Side-chain swaps in a minibinder against an SCP-2 family protein

The starting design was a helical minibinder of 71 residues, modelled against an SCP-2 sterol transfer family protein from Micromonospora. The effects on binding described here may be plausible, but they and the structures were computed, never measured.

Target sequence: MTATSAFFDRLTVAGQDPRFSKVCGSVRFDIRDGDHLDQWLLDIDHGRMRVTRSGAPATTVIMVSARVADAMARGEVNGLAAITRGEILVDGDLGLALRIGRLFPREPEPPEHGGRDDGRDAARNDGPDGGG

Starting binder: SINERQIERLVPAVLNFVYEIAKKKGDTSEKGVIKVLDEYLKNNLSKKYKKDIKKLRRLALKNIKKFLEAQ

On the binder's first helix, Gln6 and Arg9 hydrogen-bonded to the target's backbone around Val90, while Leu10 lay against target Leu80, Ile83, Thr84 and Leu94. Binder Tyr40, Asn44, Ile53 and Leu56 gathered around target Leu80, and binder Asp52 formed a salt bridge with target Arg85. Each candidate was built on the best design so far, called the template. Swaps always refer to binder residues.

Against the starting template, the I2W, K42D and N43T variant lost heavily on predicted affinity, and no reliable pose emerged. Only Ile2 had held a steady contact, with target Leu89. Tryptophan may have been too bulky there, though the swaps could not be separated.

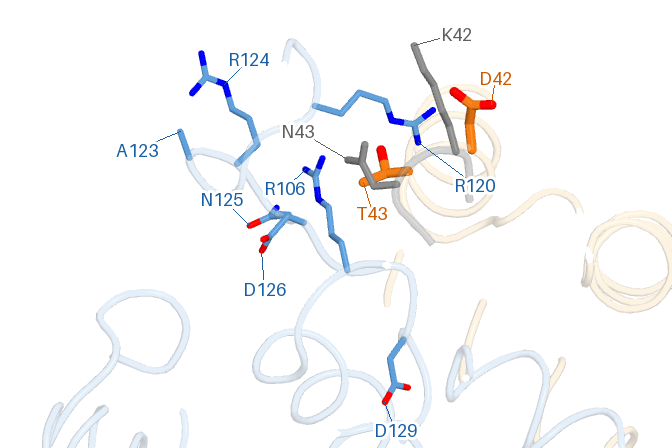
N43T and K42D near target Arg106, Arg124 and Asn125, with old side chains gray, new ones orange and target residues blue. Dashes in these pictures mark polar contacts in a single prediction; the discussion ignores those that don't recur across predictions.

When I2M and E39Q were made, predicted binding went far down and the pose became uncertain. Glu39 had no lasting contact, so suspicion fell again on losing the branched Ile2 beside target Leu89.

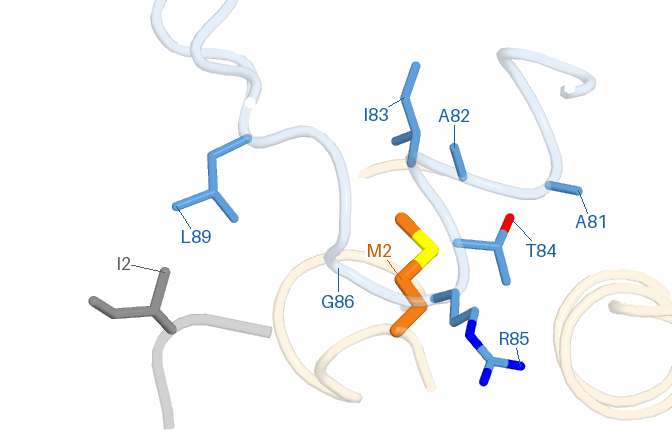
I2M overlaid on the template's pose, near target Gly86 and Leu89.

In the calculations, E39M with L56F appeared to compromise binding severely, leaving no dependable pose. Leu56 had rested on target Leu80, where a rigid ring may have fitted poorly.

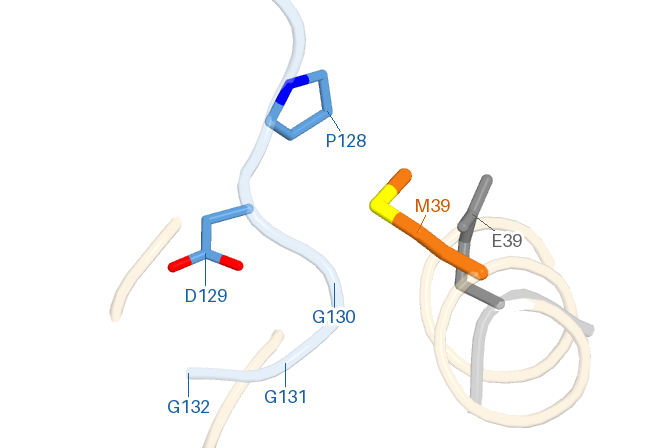
E39M near target residues Pro128 to Gly132.

N44Q was tried alone; binding rose sharply, per the model. On the second helix, Gln44 kept a hydrogen bond to target Asn78 and the packing on Leu80, but gave up the backbone bond and the packing against Asn78. The longer amide may have fitted more comfortably, though the contacts did not explain so large a gain. This became the template.

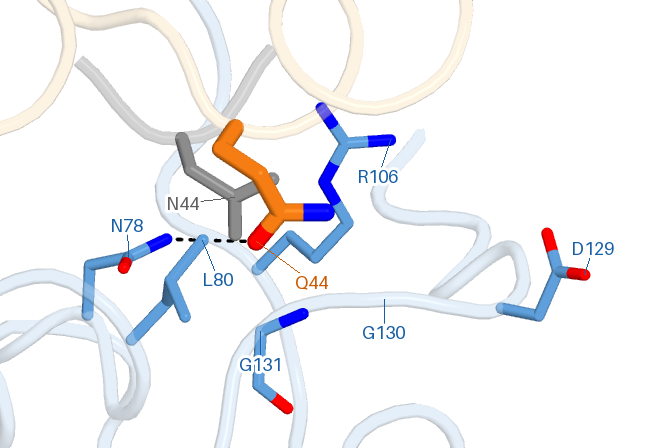
N44Q beside target Asn78 and Leu80.

Against that template, the I21L and L41Q variant lost badly on predicted affinity and bound in a different pose. Position 21 made no steady contact either way, and position 41 lost its faint touch on target Leu80. A polar glutamine may have disturbed the binder's own packing.

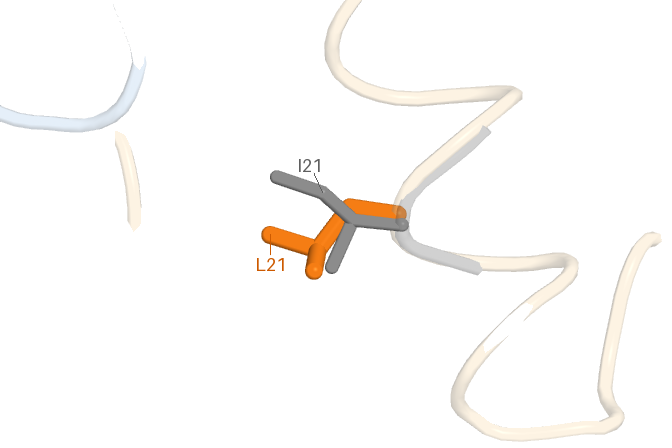
I21L, with the old binder overlaid on the new pose and no target residue close enough to draw.

With N3L, F17L and Y49H, predicted binding went up. Position 3 traded a hydrogen bond to the backbone of target Gly86 for packing on Arg85. Leu17 kept the contact with target Arg99, while binder Leu10 picked up Leu98. In the loop, His49 hydrogen-bonded to target Arg85 and the Asn78 backbone, where tyrosine had bonded to the Glu76 backbone. Binder Glu20 also gained a salt bridge to target Arg99. No swap could be credited alone, and all three entered the template.

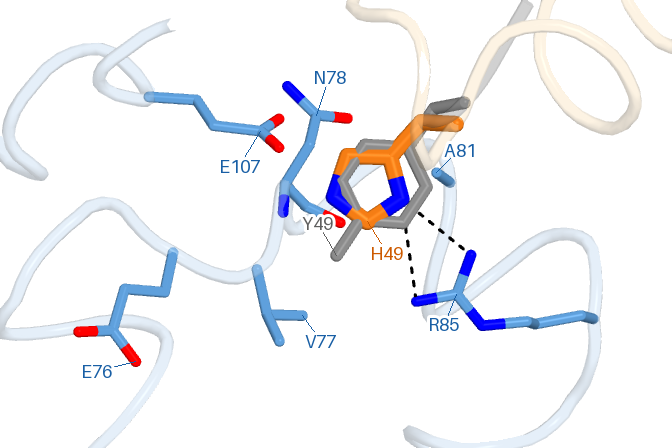
Y49H among target Glu76, Asn78, Ala81 and Arg85.

Q6Y with L56I appeared to weaken modelled binding greatly. The pose shifted, and neither new residue held a steady contact. Gln6 had bonded to the backbone of target Ile83, Ile88 and Val90. An amide can donate and accept hydrogen bonds in a compact space, which tyrosine probably could not reproduce.

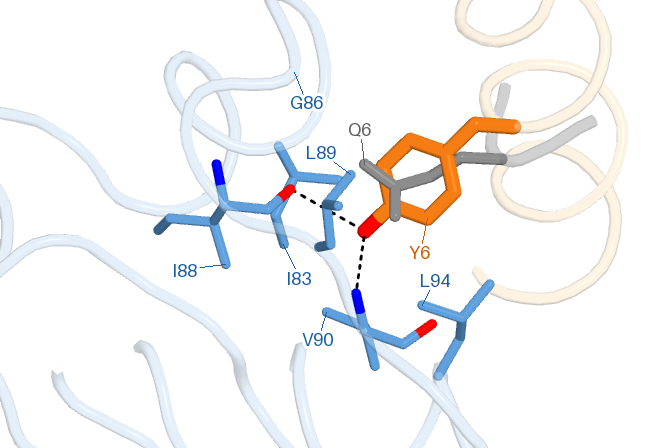
Q6Y near target Ile83, Ile88 and Val90.

Q6Y was then tried with D52V and I53L; binding dropped steeply, per the model, and no trustworthy pose remained. Besides removing the Gln6 amide, this candidate took away the charge that paired with target Arg85 and reshaped a contact with Leu80 and Ala81.

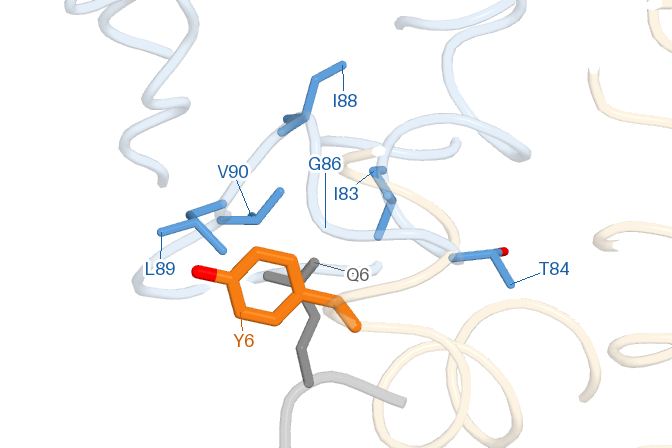
Q6Y overlaid on the template's pose, near target Ile83, Leu89 and Val90.

Against the template, the I7Q, V14W and H49R variant lost by a wide margin on predicted affinity and could not be placed reliably. Ile7 and Val14 had only grazed the target. Arginine at 49 would have brought a positive charge beside target Arg85, one plausible cause.

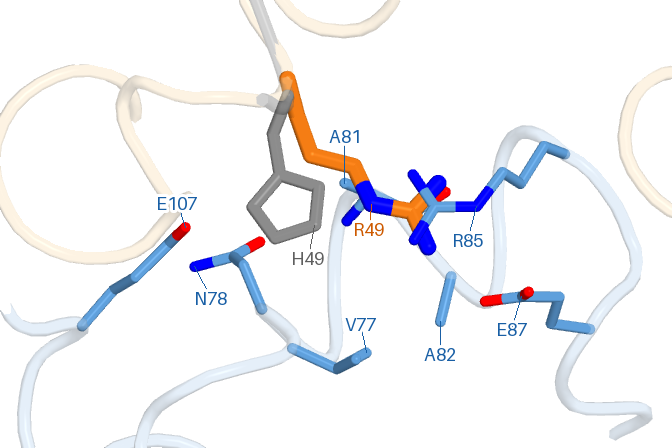
H49R overlaid on the template's pose, near target Asn78, Arg85 and Glu107.

When Q6F and K48R were made, predicted binding went far down, again without a settled pose. Lys48 had bonded to the backbone of target Glu76, as arginine could in principle. Phenylalanine has no polar group to replace the Gln6 amide, making it the likelier culprit.

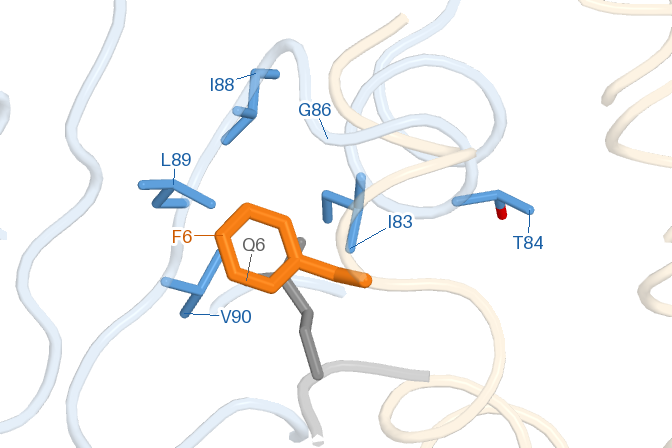
Q6F overlaid on the template's pose, near target Ile83, Ile88 and Val90.

In the calculations, R9V with Q44L appeared to damage binding severely, and the pose was unresolved. Arg9 had bonded to the backbone of target Val90 and Gly92 and lain along Leu94, while Gln44 had bonded to Asn78. Neither new side chain could form hydrogen bonds, and valine also lacked arginine's reach.

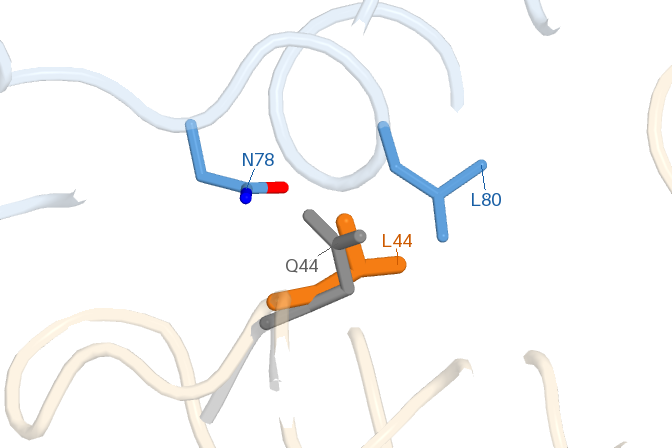
Q44L overlaid on the template's pose, beside target Asn78 and Leu80.

V14Y was tried; binding held about steady, per the model. Tyr14 packed on target Leu80, which valine had only brushed, but binder Gln44 lost that same contact and His49 lost its bond to target Arg85. Gains and losses may have cancelled, and the template stayed.

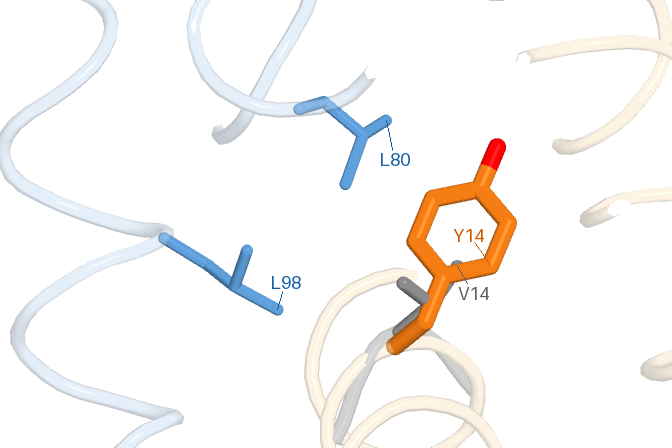
V14Y near target Leu80 and Leu98, with the old binder overlaid on the new pose.

Against the template, the A13G, L41I and D52E variant lost heavily on predicted affinity, with no credible pose. Glycine removed the methyl group that sat on target Leu94 and may have loosened the first helix. Leu41 had scarcely reached target Leu80, and glutamate preserved the charge facing Arg85.

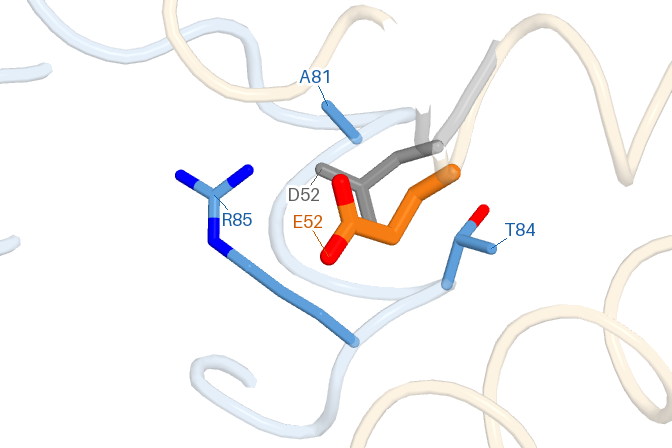
D52E overlaid on the template's pose, near target Ala81, Thr84 and Arg85.

With L56F alone, predicted binding went far down. Phe56 failed to keep leucine's contact with target Leu80, and binder Leu10, His49 and Asp52 each lost some packing. The ring seemed to unsettle its surroundings, which could also account for the earlier result with E39M.

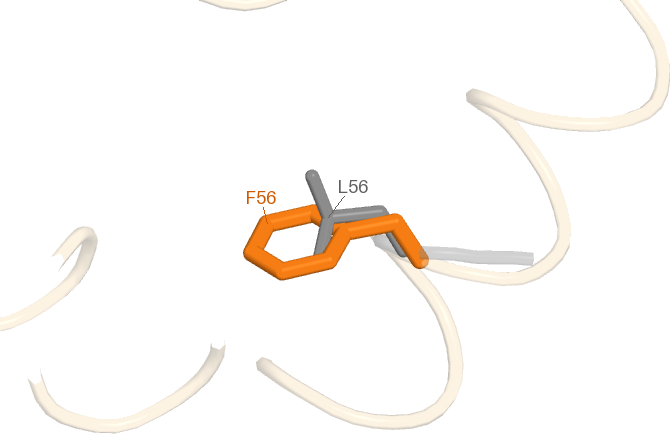
L56F, with the old binder overlaid on the new pose and no target residue close enough to draw.

Q44F appeared roughly neutral for modelled binding. Phe44 packed on target Asn78, Leu80 and Gly131 and bonded to Asn78 through its backbone, while binder Glu20 lost its salt bridge. A side-chain hydrogen bond thus seemed dispensable here, pointing to R9V as the likelier problem in the earlier pairing with Q44L. The template kept glutamine.

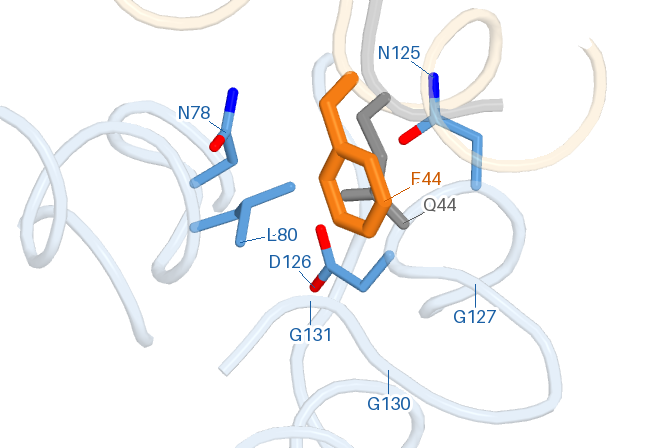
Q44F near target Asn78, Leu80 and Gly131.

L17Q was tried; binding held roughly level, per the model. Gln17 exchanged packing on target Arg99 for packing on Leu98 and a hydrogen bond to the Gly95 backbone. This spot apparently tolerated polar and nonpolar side chains, and leucine was retained.

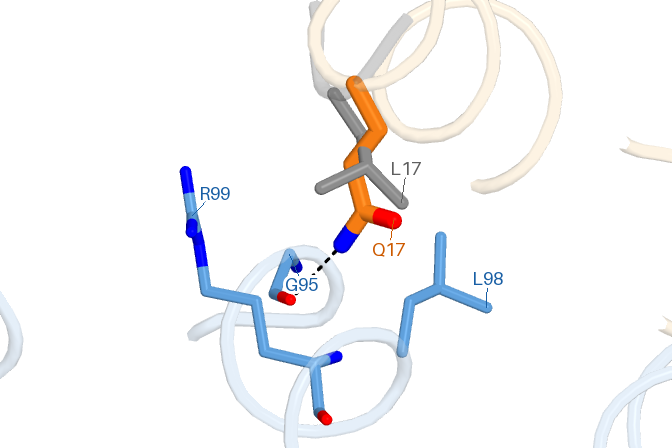
L17Q beside target Gly95, Leu98 and Arg99.

Against the template, the S46G and D52E variant won on predicted affinity. Gly46 gave up serine's hydrogen bond to target Glu107, while Glu52 kept the salt bridge to Arg85 and the packing on Ala81 and Thr84. Binder Ile7 settled onto target Thr84 and Leu45 onto Leu80, although some other contacts lapsed. A more flexible loop or a longer acid may have helped. Both swaps were kept, suggesting that D52E alone had not caused the earlier loss with A13G and L41I.

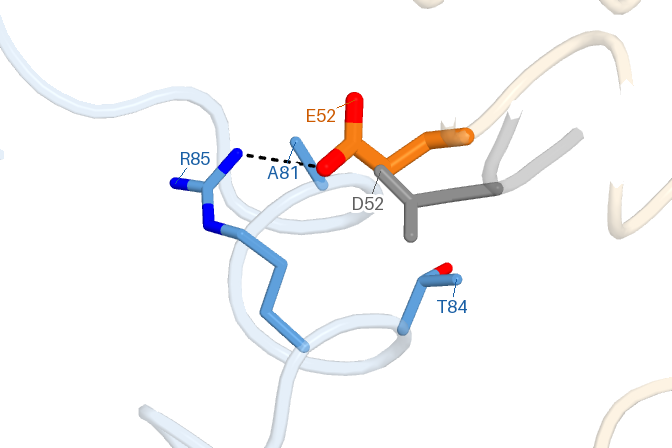
D52E beside target Ala81, Thr84 and Arg85.

That candidate was the best overall, carrying N3L, F17L, N44Q, S46G, Y49H and D52E. It had a confidently modelled interface and was predicted to bind far better than the start.

Final binder: SILERQIERLVPAVLNLVYEIAKKKGDTSEKGVIKVLDEYLKNQLGKKHKKEIKKLRRLALKNIKKFLEAQ

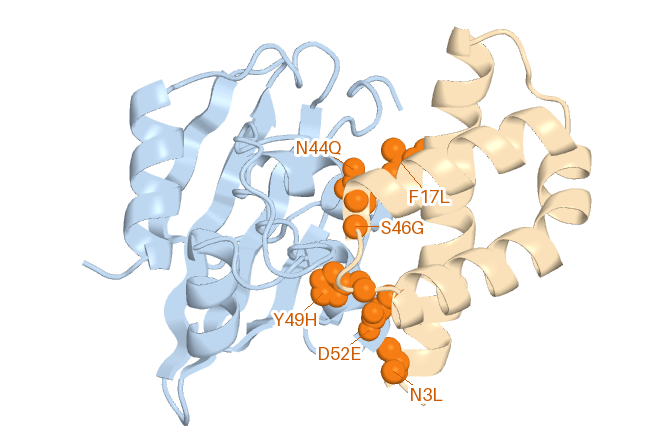
The whole final complex, with the target pale blue, the binder pale orange and side chains that differ from the start as orange spheres.

The predictions favored a binder that met the target's exposed backbone around Val90 with Gln6 and Arg9, and covered the nonpolar patch of target Leu80, Ile83, Leu94 and Leu98 with Leu10, Ala13, Tyr40, Leu45 and Leu56. Around target Arg85, they favored an acid at binder position 52 and histidine at 49. Glutamine or phenylalanine at 44 suited target Asn78 and Leu80, and positions 14 and 17 allowed some variety. The clearest thing to avoid was phenylalanine at 56. Aromatics at 6, valine at 9, glycine at 13, arginine at 49 and replacements for Ile2 or Leu41 were also disfavored, though only ever tested alongside other swaps.